A leucine sits in an exposed loop of the putative pre-16S rRNA nuclease, with a proline on one side and a glycine on the other. That loop, a neighboring strand and parts of nearby helices make up the target site for a 65-residue helical minibinder.

Target sequence: MTPDFHPVLAIDHGLARIGLAATDPLGLAAHPVETINVNRTDPLARIADVVRERQVKLILLGLPLRLDGSEGEAAERVRAFGSRLAEQVPGVPLQYADERHSTASASEKLREAGRSARKQKGIIDQAAALEILNDWLKEHE

Starting binder: SLSDEELAARFTPEERALAEEAAEAFKNGDFDRFWRLMRILRRILGGNKEKKRLFKEYLRILLLR

The predicted pose of the binder on its target:
Amino acid sequence: MTPDFHPVLAIDHGLARIGLAATDPLGLAAHPVETINVNRTDPLARIADVVRERQVKLILLGLPLRLDGSEGEAAERVRAFGSRLAEQVPGVPLQYADERHSTASASEKLREAGRSARKQKGIIDQAAALEILNDWLKEHE
Amino acid sequence: SLSDEELAARFTPEERALAEEAAEAFKNGDFDRFWRLMRILRRILGGNKEKKRLFKEYLRILLLR
């Protein structure tokens, strides 16, 4: 039995900015949601609001692993963030997504976005979150 | 298997009109409106998994136009 886990929220965590993308309630397509500026907005509170407003059923948090699959300082920060986020949104499962496999797809989408979205700096962060989500969707068709 | 016309016939006029509006919102980058329309469509389509699957096919056709 395949569970209905839409909408899915994907998160590309960064120190200064956090990119969000989500699927629609029917799971048809991923779309950009927003970029959170960590210096202007509490990211845990903002993501919790998005989860509630959109009735998110599953959270995907990108995990920046080293090439050999080991975790470095960036991955440790993401896991700490994920633990805190899970406390803010109990009852919504959170999974980590290995970002190593999204490199080729992300490069192609950035090339396309760069041609049309060069003027819109915040969309780059959302594009990374979109790649995480699209890769996960392909694996869970 | 289903032609575009046969697929469209599986949906009510209201479902088709909302799908056209959702496709337009997506094409225009109005993703807040797209999300809201898809939420309405999920409610209207109910829990019927096969109808939801066919609706996704229908909406994909509209997005390509």

The leucine is the target's L26, in a loop running from D24 to A29. At the start, binder helices 3 and 4 lie against this loop, while binder F26 reaches it from helix 2. Helix 3 also meets the target's H31 and P32 on the strand and R54 on a helix.

None of these binders has been made or assayed, so every structure and binding effect is a prediction. Each variant is compared with the parent, the best design up to that point.

## Variant 1: R39D and K56L

Q: What happens when the binder takes R39D in helix 3 and K56L in helix 4?

A: Predicted affinity increases, and this variant becomes the parent. D39 rests against target P25, which the arginine only grazed. L56 gives up the lysine's hydrogen bond to the backbone of target L26 and lies against L26 and L28. Elsewhere, binder W35 gains target P7, and binder F55 leaves L26. Since the substitutions arrive together, neither can claim the gain.

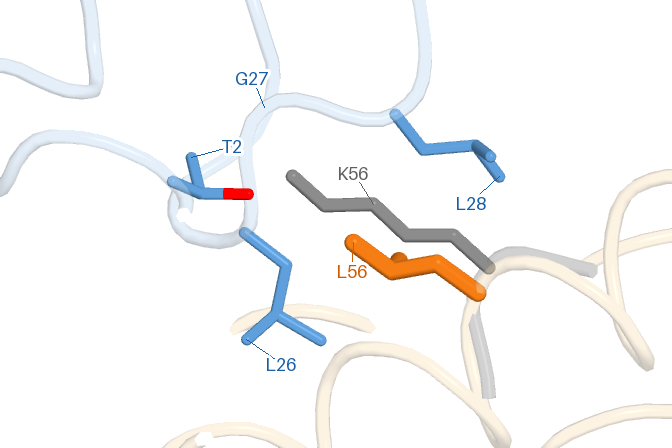
K56L beside target L26, G27 and L28, with the old side chain in gray, the new one in orange and target residues in blue. These views use one predicted model apiece and draw its polar contacts as dashes; only those that persist from model to model count as bonds in the text.

## Variant 2: R42K and L45V

Q: How does helix 3 respond to R42K with L45V?

A: The pair is strongly disfavored by the calculation. In the parent, R42 leans on target L26 and L45 just brushes it. The variant cannot be placed reliably on the target, and those modest contacts do not explain so large an effect.

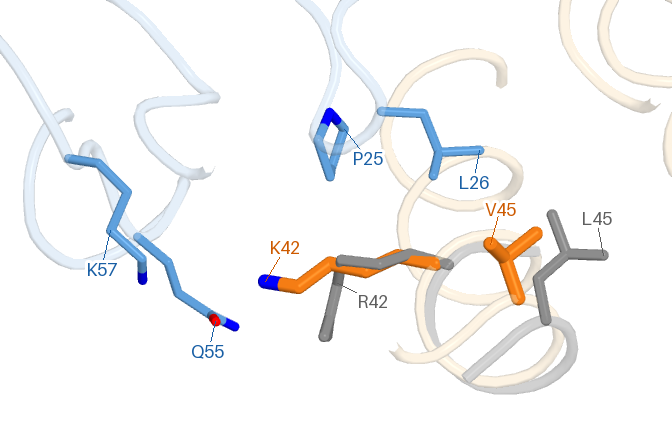
R42K and L45V near target P25 and L26, with the variant laid onto the parent's pose.

## Variant 3: F34E and M38K

Q: What do F34E and M38K, both in helix 3, do?

A: They are predicted to diminish binding sharply. The parent's F34 touches target D24, L28 and H31, while M38 covers D24, L26 and L28. No dependable complex emerges for the variant, plausibly because charged groups are costly to bury against the loop's leucines.

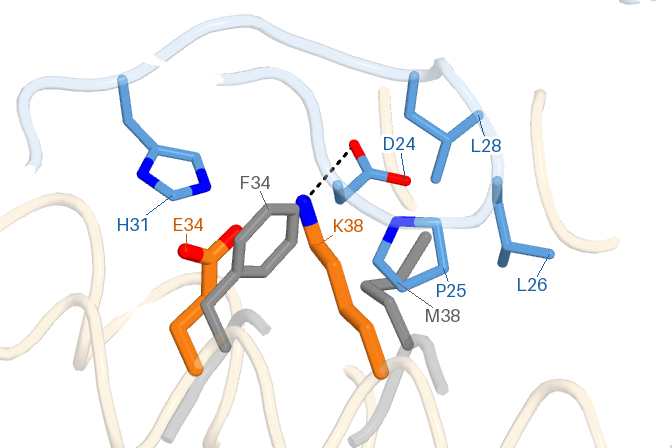
F34E and M38K with target D24, L26, L28 and H31.

## Variant 4: W35Y and D39N

Q: How do W35Y and D39N in helix 3 compare with the parent?

A: Predicted affinity is about the same, so the parent stays. Y35 keeps the tryptophan's contacts with target P7, P25 and R54, adds D24, and hydrogen-bonds to the R54 backbone. N39 sits on target P25 as the aspartate did. Binder D32, however, loses its salt bridge to R54, so gains and losses may cancel.

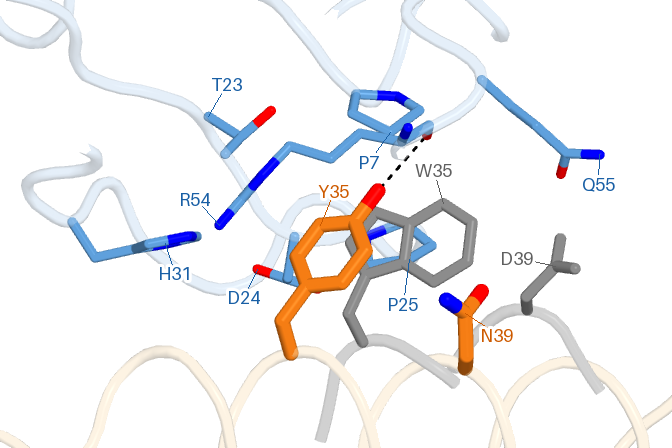
W35Y and D39N with target P7, D24, P25 and R54.

## Variant 5: F34K

Q: What does F34K in helix 3 do on its own?

A: This binder is predicted to bind far more weakly. The phenylalanine's fit against target D24, L28 and H31 gives way to an uncertain placement of the whole binder. A lysine could in principle pair with D24, but this spot seems to need the broad surface of a ring.

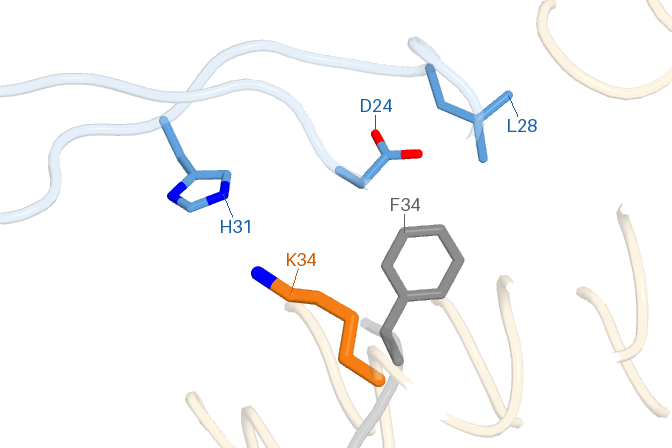
F34K with target D24, L28 and H31.

## Variant 6: L56K and L63I

Q: What follows from L56K and L63I in helix 4?

A: The combination is favored by the calculation and becomes the parent. The restored K56 hydrogen-bonds to the backbone of target L26 while still lying along L26 and L28. Position 63 trades target L28 for L110, on a helix.

The binder also shifts: its F26 now reaches target A113 and G114, its F31 reaches R118, and its F34 loses H31. The hydrogen bond and the wider hold on the target may both contribute.

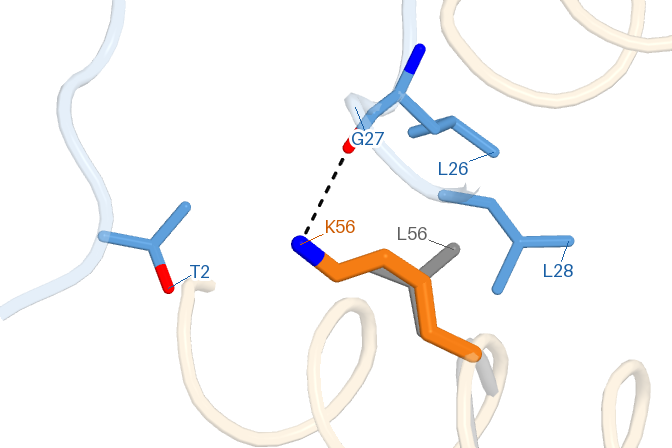
L56K near target L26, G27 and L28, with the old binder laid onto the new pose.

## Variant 7: G29L and F34S

Q: How does the binder fare with G29L, in the loop before helix 3, and F34S, within that helix?

A: Predicted affinity decreases steeply. G29 only skimmed the target, and L29 finds target K119. But S34 has no lasting contact to replace the phenylalanine's with D24. Binder F26 also loses target A113 and G114, and binder F31 loses R118. Removing the ring is a plausible cause, though replacing a flexible loop glycine could add strain.

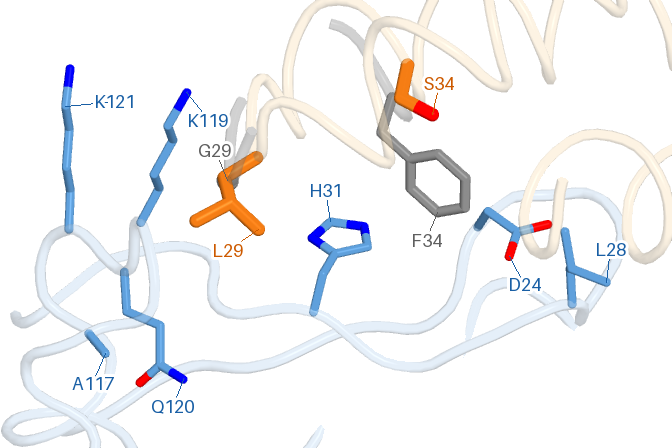
G29L and F34S with target D24, L28, H31 and K119.

## Variant 8: F31M and F55G

Q: What is the effect of F31M in helix 3 plus F55G in helix 4?

A: It is expected to hurt badly. The parent's F31 spans target H31, P32, R118 and I123, whereas M31 keeps only H31. G55 loses the phenylalanine's contact with target L26. The binder moves, taking its F26 off target A113 and G114 and its W35 off H31. Lost aromatic surface may be responsible, and glycine may also loosen helix 4.

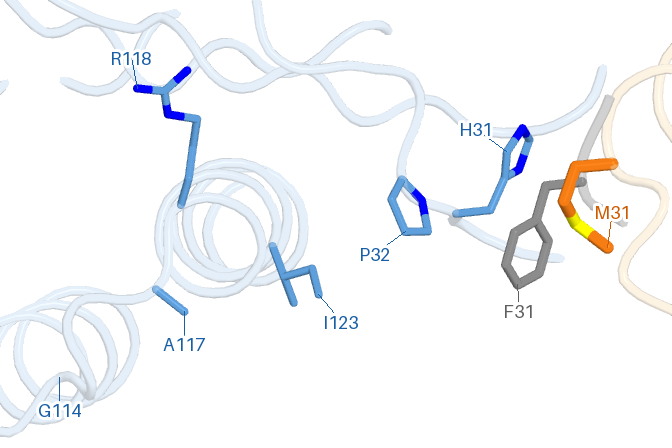
F31M with target H31, P32, R118 and I123.

## Variant 9: F26A and I63V

Q: Where do F26A in helix 2 and I63V in helix 4 leave the design?

A: It is predicted to bind much more weakly. In the parent, F26 nestles among target A29, L110, A113 and G114, and I63 also touches L110. The variant has no trustworthy docked position. Both substitutions trim nonpolar side chains facing the same patch, which probably leaves it poorly covered.

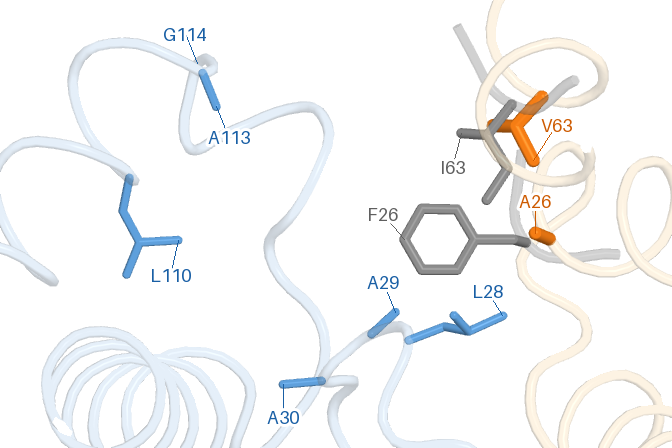
F26A and I63V with target A29, L110, A113 and G114.

## Variant 10: R42L and F55M

Q: What comes of R42L in helix 3 with F55M in helix 4?

A: Predicted binding is essentially unchanged, and the parent is kept. L42 touches target P25 and L26 just as the arginine did, while M55 only grazes L26, where the phenylalanine rested. This suggests that position 42 can do its job without a positive charge.

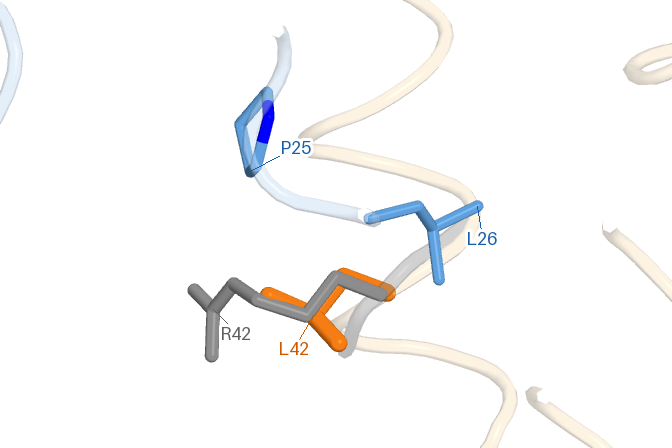
R42L with target P25 and L26.

## Variant 11: L41F and R60A

Q: How do L41F in helix 3 and R60A in helix 4 play out?

A: They are heavily disfavored by the calculation, which finds no convincing way to seat the binder. The parent's L41 hardly reaches target L26, and its R60 lies against L28. Alanine may forfeit that packing, or phenylalanine may crowd the binder's own helices. This pair cannot separate the possibilities.

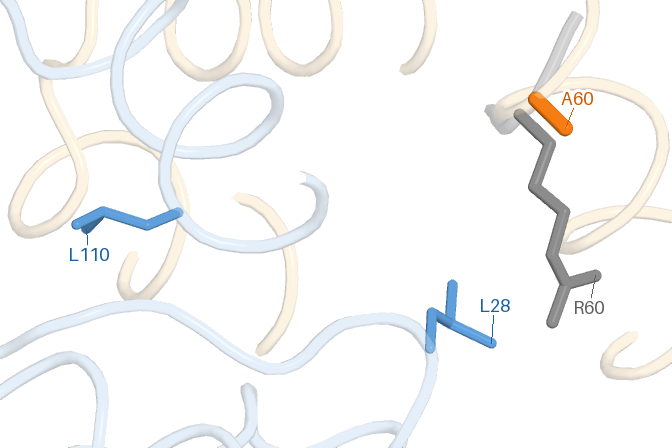
R60A with target L28 and L110.

## Variant 12: F31E and K49P

Q: What about F31E in helix 3 together with K49P in helix 4?

A: Predicted affinity decreases greatly, and the binder's position becomes uncertain. Glutamate puts a charge where the ring met target H31, P32, R118 and I123. Binder K49 has no persistent target contact, but proline could disturb its helix, so either substitution may be at fault.

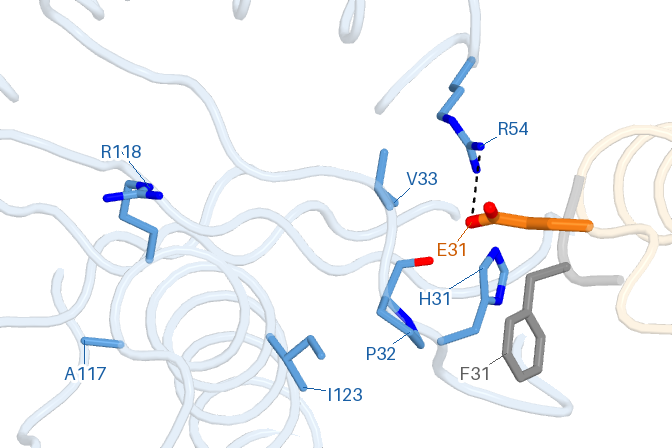
F31E with target H31, P32, R118 and I123.

## Variant 13: F34W

Q: What happens with F34W alone in helix 3?

A: It is predicted to boost binding and is carried forward. In the parent, F34 touches only target D24, whereas W34 extends to L28 and H31 as well. The larger ring appears to fill this space better, enough to outweigh the loss of the salt bridge between binder D32 and target R54.

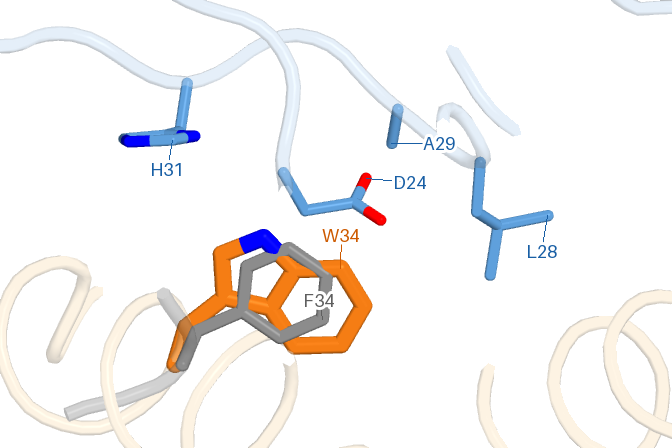
F34W with target D24, L28, A29 and H31.

## Variant 14: W35D and F55M

Q: How does the design respond to W35D in helix 3 and F55M in helix 4?

A: The pair is expected to help, and it becomes the new parent. Like the tryptophan, D35 touches target P25 and H31, but it adds a hydrogen bond to H31 and turns simple packing on R54 into a salt bridge. M55 lets go of target L26.

Elsewhere, binder R60 gains target L28, binder F31 loses R118 and I123, and binder W34 loses H31. The polar contacts of D35 are a plausible source of the gain, although that substitution is not tested alone.

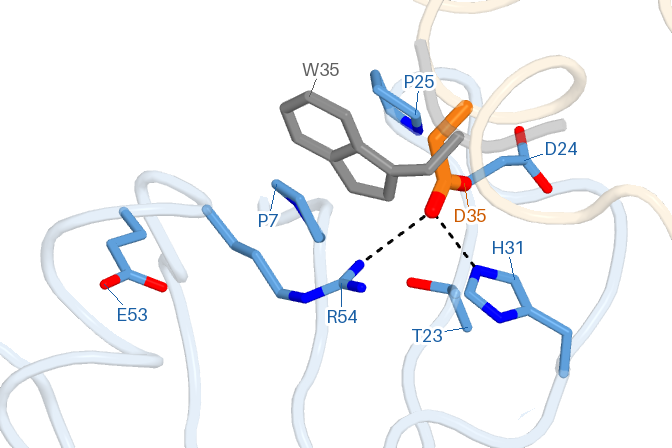
W35D with target P25, H31 and R54.

## Variant 15: K56L

Q: What does K56L in helix 4 do by itself?

A: Predicted affinity decreases, so the lysine stays. L56 lies against target L26 and L28, but its side chain cannot hydrogen-bond to the L26 backbone. Binder L45 gains target L26, while binder R42 loses P25. The hydrogen bond seems worth more than the added packing. Variant 1 may therefore owe its gain to R39D, though its background differs.

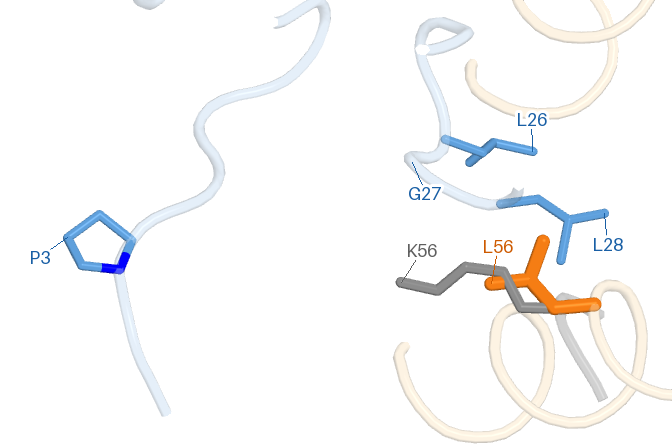
K56L with target P3, L26, G27 and L28.

## Variant 16: I63V

Q: How does I63V in helix 4 fare alone?

A: The variant is predicted to bind more weakly and is set aside. I63 reaches target L110, but valine, one carbon smaller, makes no sustained contact with the target. The loss is milder than in variant 9, suggesting that F26A adds to the damage there.

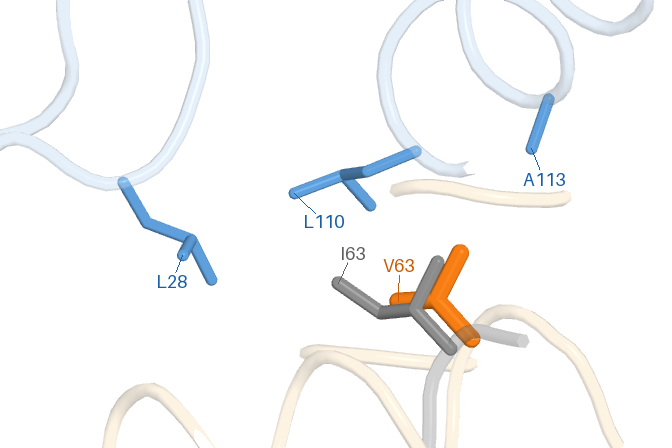
I63V with target L28, L110 and A113.

## The overall picture

The best design is variant 14, which is predicted to bind far more tightly than the start. It carries F34W, W35D, R39D, F55M and L63I.

Final binder: SLSDEELAARFTPEERALAEEAAEAFKNGDFDRWDRLMDILRRILGGNKEKKRLMKEYLRILILR

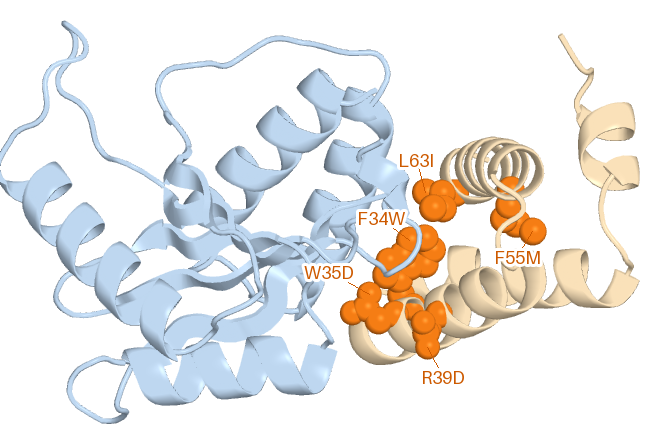
The whole final complex, with the target in pale blue, the binder in pale orange and side chains that differ from the start as orange spheres.

Around the target's L26 and L28, the predictions favor nonpolar cover with a well-placed hydrogen bond. Binder position 34 does best with a large aromatic, tryptophan over phenylalanine. Binder M38 and L59 add hydrophobic surface, joined by the long side chains of R42, K52 and R60. At position 56, lysine is preferred to leucine, probably because it bonds to the loop's backbone.

Toward the target's H31 and R54, the favored design pairs an aromatic F31 with an acidic D35, and places D39 against target P25. On the helical patch around target L110, A113 and G114, it uses the bulky nonpolar F26 and I63, with valine apparently too short at 63.

The calculations argue against lysine at binder position 34. From paired substitutions, and so less certainly, they also disfavor glutamate or serine at 34, charge at 31 or 38, smaller side chains at 26, 31 or 60, and glycine or proline in helix 4. Even a conservative pair such as R42K with L45V can carry a large predicted cost.